A proline in a surface loop of inorganic diphosphatase, the enzyme that splits pyrophosphate into phosphate, marked the site for an 85-residue minibinder. Every structure and outcome here came from computational prediction, and none was tested experimentally.

The target had this sequence: MDTKEFLGKTVAVIVDRPMGSRHLQHGYIYPINYGYIPNTLAPDGQEVDAYILGIFEPLSYFEGDCIAIIHRINDVDDKLIVVPQGKNYSDEQILALTEFQEQFFVSVVLRP

The binder started from this one: GINPELVKVGEKAQEELKEFNENAKVIIEETHSIFLFDGKVVMQIFITKDGVVVPDVSDEFLKLSEDAKKKLEKIYNKVVEVVNR

Predicted starting complex, target first:
Amino acid sequence: MDTKEFLGKTVAVIVDRPMGSRHLQHGYIYPINYGYIPNTLAPDGQEVDAYILGIFEPLSYFEGDCIAIIHRINDVDDKLIVVPQGKNYSDEQILALTEFQEQFFVSVVLRP
Amino acid sequence: GINPELVKVGEKAQEELKEFNENAKVIIEETHSIFLFDGKVVMQIFITKDGVVVPDVSDEFLKLSEDAKKKLEKIYNKVVEVVNR
Repeated sequence: MDTKEFLGKTVAVIVDRPMGSRHLQHGYIYPINYGYIPNTLAPDGQEVDAYILGIFEPLSYFEGDCIAIIHRINDVDDKLIVVPQGKNYSDEQILALTEFQEQFFVSVVLRP
Repeated sequence: GINPELVKVGEKAQEELKEFNENAKVIIEETHSIFLFDGKVVMQIFITKDGVVVPDVSDEFLKLSEDAKKKLEKIYNKVVEVVNR
């Protein structure tokens, strides 16, 4: 599945790393909600992952608009950027808000 | 590793914010910091490897007194100063 097909669409995210949870291996705290899109397949054989921006409480589930994609240049997986309807973030904001995890990769932001 | 100057800023910020909320909490991580009143996020600050410092504020922040907002803005500015050296 080409992740660019999600751009501009409303998607459902199952949150398996809620805001405030700690990453088991690296020890950092998730400053935002992170999860996956059910019934999708990324190149790594898992569901497509998503960051949720603009929500300031832990979630288990979210429906929002996919406004951008984090493309990791030397990795096989893209990550969706999902936000509440009408909310906007610049590329600079997206990169800063995801740095806690994206710092370990070389990433660019893709738009429609 | 976490920048020790940012840890000091966070500790001082937490004490100063108690003027506005006895349960103010500041969490400093390598790439971000989290500011909470009564366990609710009022502000987050995100830092890139290139030294870009980006705030994001919640609806709880928008409800704060003007003095509390100004204090949080001063703390943000201090974080920018430390990151930019």

That proline was the target's P31, flanked by I29 and I32. The site also included F56 and Y89, in loops, and a largely helical stretch from E92 to Q103. The binder met this surface mainly with its strands and adjoining loops. Each variant carried one mutation in the binder and was compared with the baseline, the best design up to that point.

We begin with F46Y. The binder's F46, on its third strand, rested against the target's P31, I32, A96 and L97. The variant underperformed in silico. Tyrosine kept P31 and L97 and hydrogen-bonded to the P31 backbone, but lost I32 and A96. Making room for a hydroxyl probably spoiled the ring's fit in this nonpolar patch.

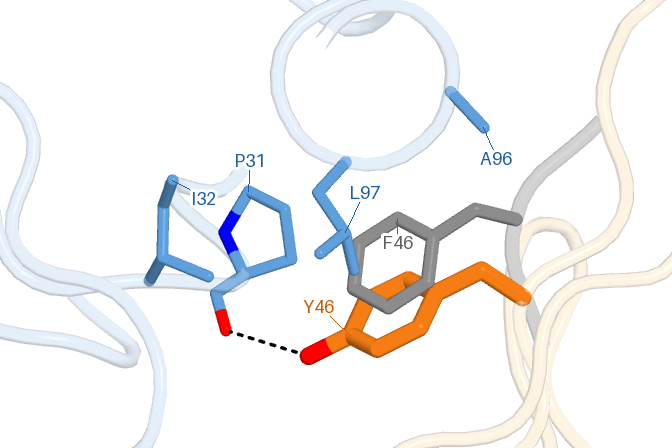
F46Y beside the target's P31, I32, A96 and L97, with the old side chain gray, the new one orange and target residues blue. Throughout, dashed lines are the polar contacts of just the one model drawn; the text counts only contacts that most of the models share.

E29A shortened a loop glutamate that lay against the target's I29. The mutation was predicted to be neutral, and the baseline stood. Alanine made no lasting contact, which suggested that the glutamate had contributed little.

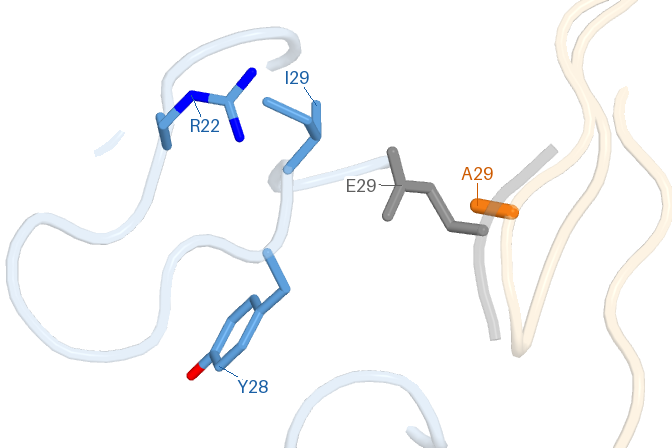
E29A with the target's R22, Y28 and I29.

In another loop, S58Y replaced a serine that touched the target's F56. This was predicted to be strongly deleterious. The model could no longer place the binder with confidence, perhaps because a tyrosine ring was too bulky for the space beside F56.

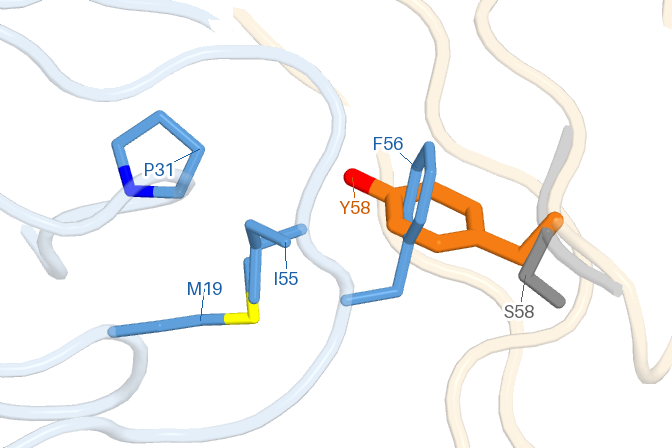
S58Y laid onto the earlier design's pose, near the target's M19, P31, I55 and F56.

E29K reversed the charge of the glutamate next to the target's I29. The variant performed about as well as the baseline in silico and was not kept. Lysine found no stable partner, and new backbone hydrogen bonds elsewhere, to the target's K87 and Q93, brought no net gain. Charge seemed to matter little here.

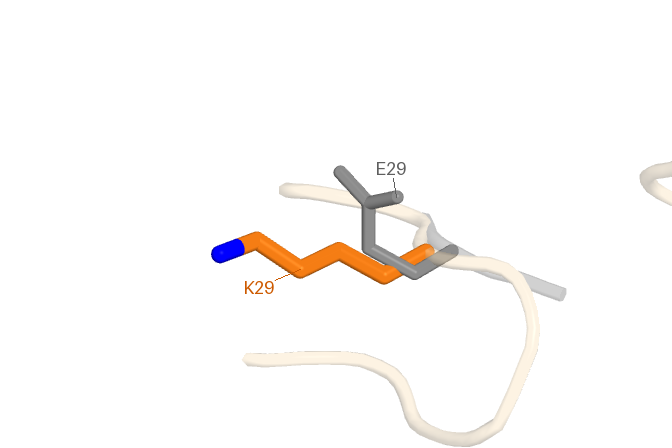
E29K, with the old binder laid onto the new pose and no target residue close enough to draw.

Q44Y changed a third-strand glutamine that hydrogen-bonded to the backbone of the target's P31. The prediction was deleterious. Tyrosine leaned on the target's F56 but gave up the hydrogen bond, which was apparently the more useful interaction.

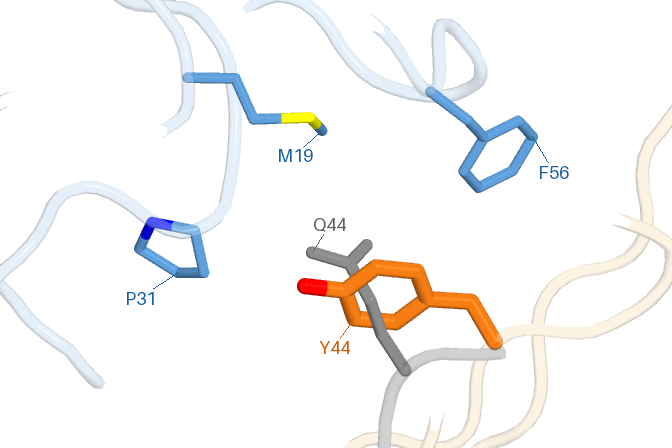
Q44Y among the target's M19, P31 and F56.

On the second strand came H32L. The histidine lay against the target's P31 and hydrogen-bonded to the backbone of I29. This variant underperformed the baseline in silico. Leucine could not form that bond and only grazed P31, so a nonpolar side chain was evidently not enough without a close fit.

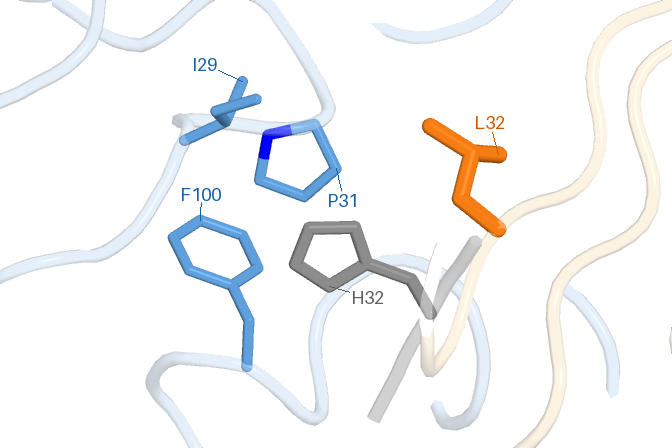
H32L near the target's I29, P31 and F100.

V41P put proline into the third strand, where valine touched the target's F56. It underperformed by a wide margin in silico. Proline still reached F56, so the contacts did not explain the loss. A likely cause lay within the binder, since proline lacks the backbone NH used in strand pairing.

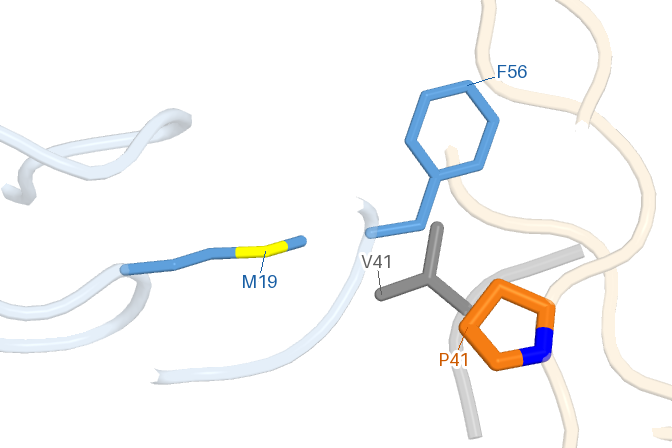
V41P beside the target's M19 and F56.

F46L exchanged the ring lying on the target's P31, I32, A96 and L97 for a branched chain. The mutation was predicted to be severely deleterious, and no reliable binding arrangement emerged. Leucine may have been too short to span the patch.

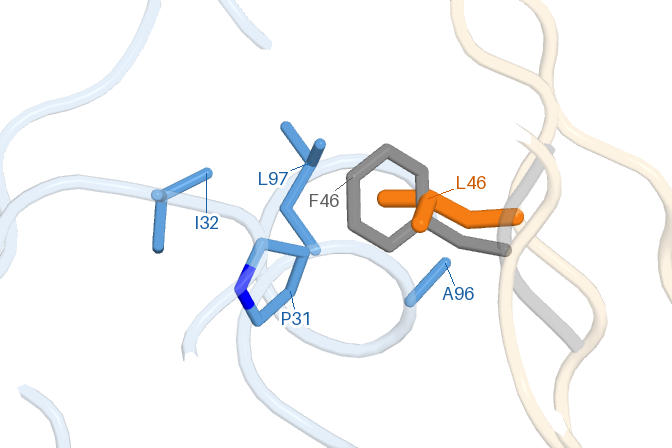
F46L with the target's P31, I32, A96 and L97.

F46M offered the same nonpolar patch a flexible chain in place of phenylalanine. It too underperformed badly in silico, leaving the binder's placement uncertain. Taken with tyrosine and leucine, this suggested that the patch favored a broad, flat ring with no polar tip.

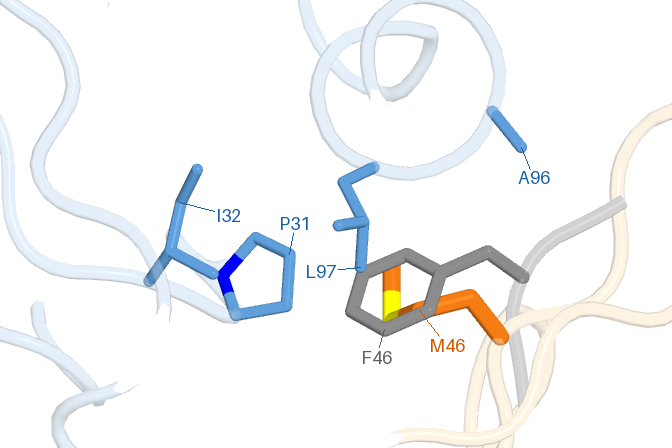
F46M with the target's P31, I32, A96 and L97.

T31R lengthened a loop threonine that nestled against the target's E99 and F100 and hydrogen-bonded to the F100 backbone. It was predicted to be deleterious. Arginine merely brushed E99 and Q103, forming no salt bridge despite the opposite charge on E99. The compact threonine presumably fitted where a long chain could not.

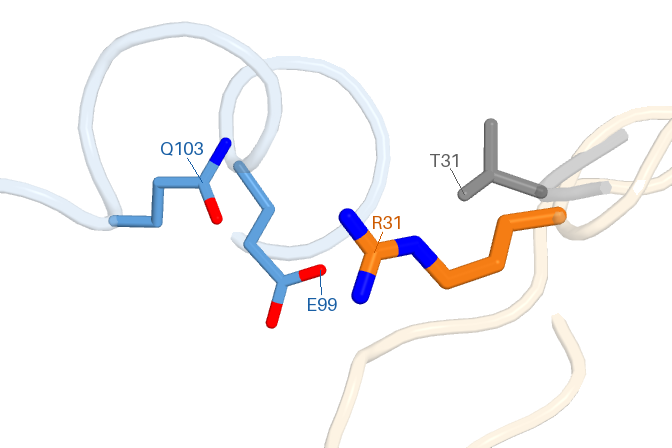
T31R near the target's E99 and Q103, with the old binder laid onto the new pose.

I27M altered a first-strand isoleucine that only just reached the target's I29. The predicted effect was neutral, so isoleucine stayed. Methionine held no consistent contact with the target, as might be expected at the fringe of the interface.

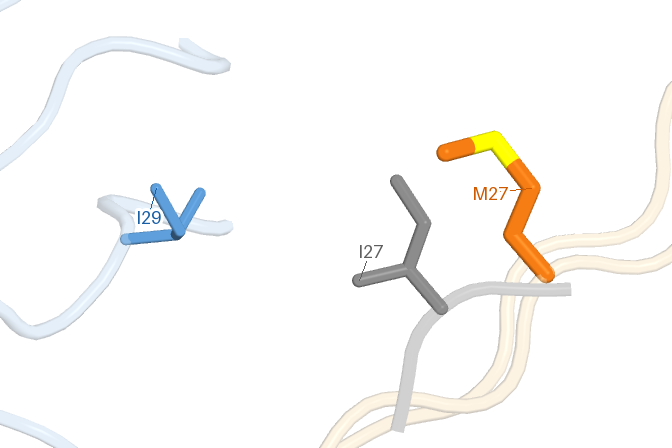
I27M and the target's I29.

K49F replaced a loop lysine that hydrogen-bonded through its own backbone to the target's E99 and also bonded to the backbone of Q103. The variant outperformed the baseline in silico and took its place. Phenylalanine kept the bond to E99 and lay against both E99 and Q103. Its ring plausibly covered the nonpolar stems of those polar side chains.

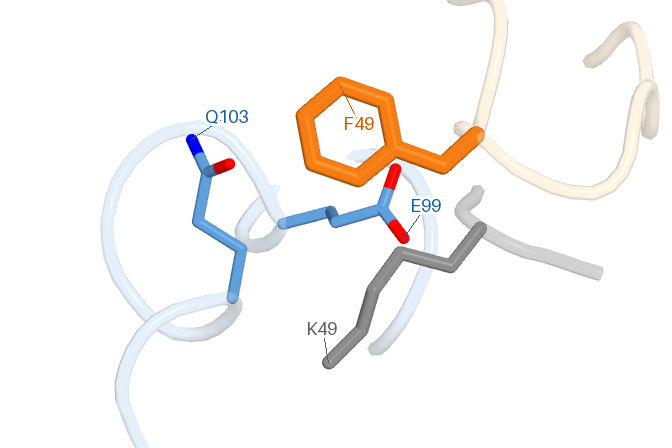
K49F beside the target's E99 and Q103.

With F49 now in the binder, Q44F changed the glutamine that bonded to the target's P31 backbone and, in this baseline, also touched F56. The prediction was strongly deleterious, with no dependable placement of the binder. As with tyrosine, the likely trouble was a bulky ring displacing a well-placed hydrogen-bonding amide.

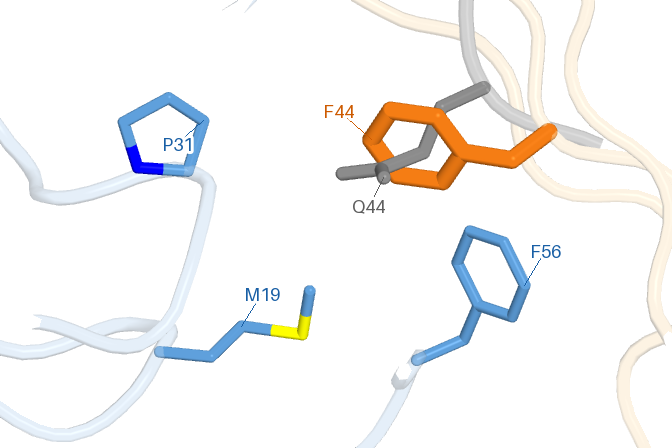
Q44F among the target's M19, P31 and F56.

K74E reversed a charge in the binder's third helix, where lysine had no regular contact with the target. The variant underperformed sharply in silico. Glutamate made no such contact either, leaving the result unexplained by the interface. An effect on the binder's fold or overall charge was possible.

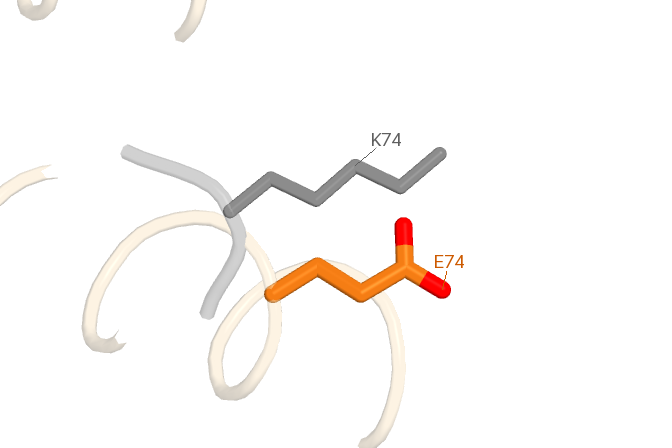
K74E, with no target residue close enough to draw.

E29W placed tryptophan at the loop position where glutamate now only skimmed the target's I29. This mutation was predicted to be highly deleterious, and the model settled on no convincing complex. A position that had tolerated alanine and lysine apparently could not take a large, rigid ring.

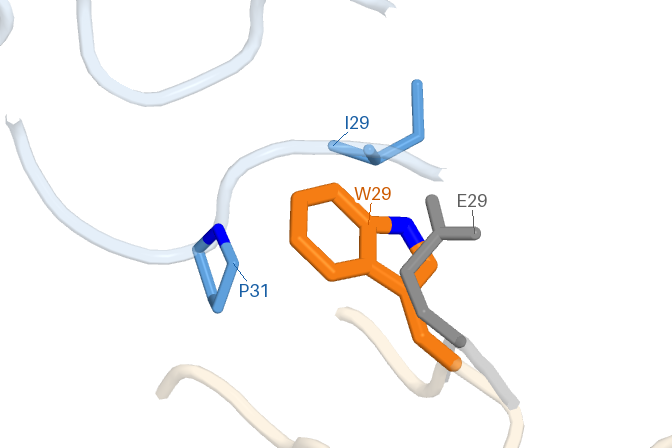
E29W near the target's I29 and P31.

H32P replaced the second-strand histidine, which in this baseline simply rested on the target's P31. It was predicted to be neutral and was not carried forward. Proline stayed against P31, while elsewhere the binder's Q44 lost its hydrogen bond and its V57 gained one to the target's K87. Keeping contact with P31 may have been what separated proline from leucine, although their baselines differed.

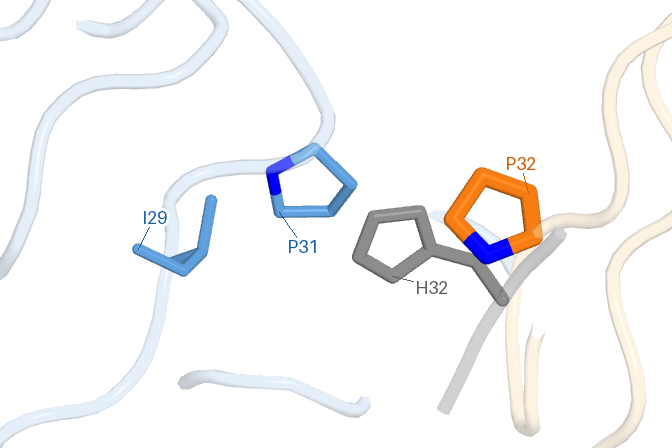
H32P beside the target's I29 and P31.

H32W put a larger ring in place of that same histidine on the target's P31. The mutation was predicted to be beneficial, and the variant became the baseline. Tryptophan covered both I29 and P31, while the binder's T31 picked up the target's E99 and its F46 picked up I32. Aromatic faces stack well on proline, and the wider indole probably helped seat the neighboring residues too.

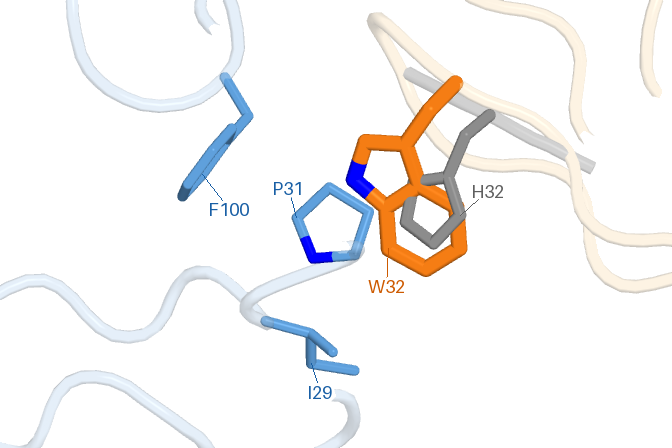
H32W with the target's I29, P31 and F100.

In the binder carrying W32 and F49, T31D replaced the threonine that lay against the target's E99. It underperformed heavily in silico. Aspartate lost that contact and made only glancing ones with F100 and Q103. Repulsion from E99 may have contributed, but arginine had also fared poorly, so threonine's shape and neutrality probably both counted.

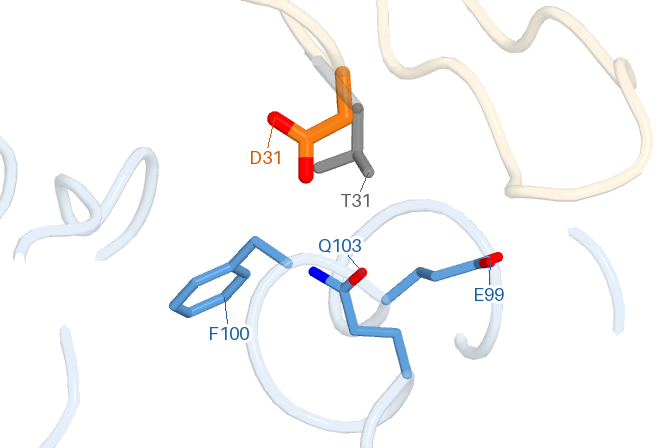
T31D near the target's E99, F100 and Q103.

F49K restored the original lysine, removing a phenylalanine that now touched the target's Q103 and bonded through its backbone to E99. The variant outperformed the baseline in silico and replaced it. Lysine kept the backbone bond and let go of Q103, while the binder's T31 regained the target's F100. The contacts did not fully explain the reversal, but the preference here may have depended on whether position 32 held histidine or tryptophan.

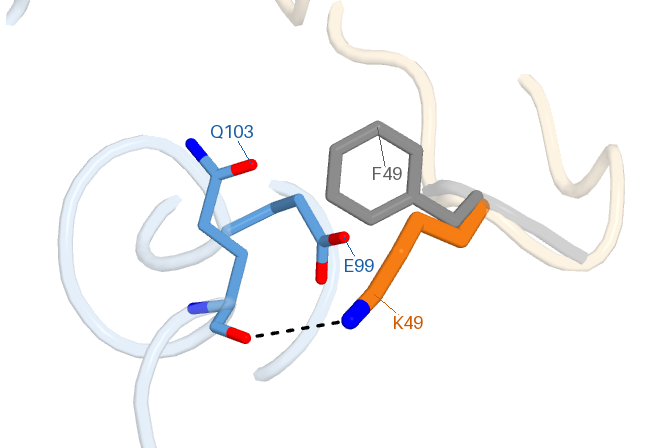
F49K beside the target's E99 and Q103.

That variant was the best overall. It differed from the start only by H32W, yet it far outperformed the starting design in silico, and its interface was predicted with confidence.

Its sequence was: GINPELVKVGEKAQEELKEFNENAKVIIEETWSIFLFDGKVVMQIFITKDGVVVPDVSDEFLKLSEDAKKKLEKIYNKVVEVVNR

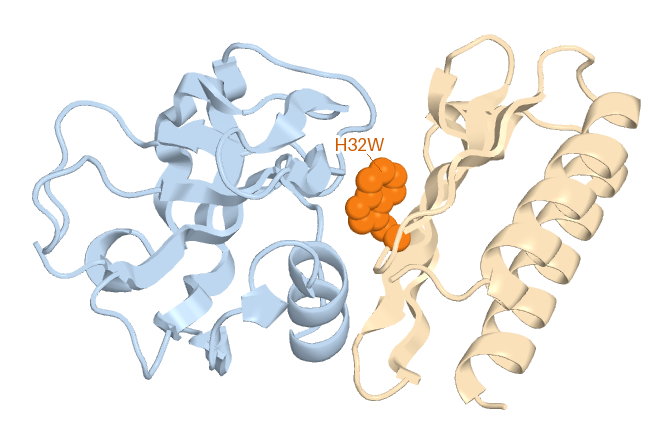
The final complex, with the target pale blue, the binder pale orange and the side chain that differs from the start shown as orange spheres.

So what did this target want from a binder? Above all, the predictions favored close cover of the target's P31 and its nonpolar neighbors. That meant tryptophan at binder position 32, spanning I29 and P31, and phenylalanine at 46, bridging P31, I32, A96 and L97. They also favored glutamine at 44 for its bond to the P31 backbone, a compact, uncharged threonine at 31 against the target's E99 and F100, and valine at 41 and serine at 58 beside its F56. Binder position 49 bonded to E99 through its backbone with either side chain, and lysine was preferred once W32 was present. The binder's T48, V52 and V54 lined the target's helix and its D56 bonded to Y89, but these were never varied.

The predictions disfavored aromatic rings at binder positions 44 and 58, tryptophan at 29, charged replacements at 31, leucine at 32, proline at 41 and each substitute tried for F46. They also disfavored glutamate at 74, even away from the interface. Added bulk helped only at some positions, and a gain in one baseline did not always hold in another.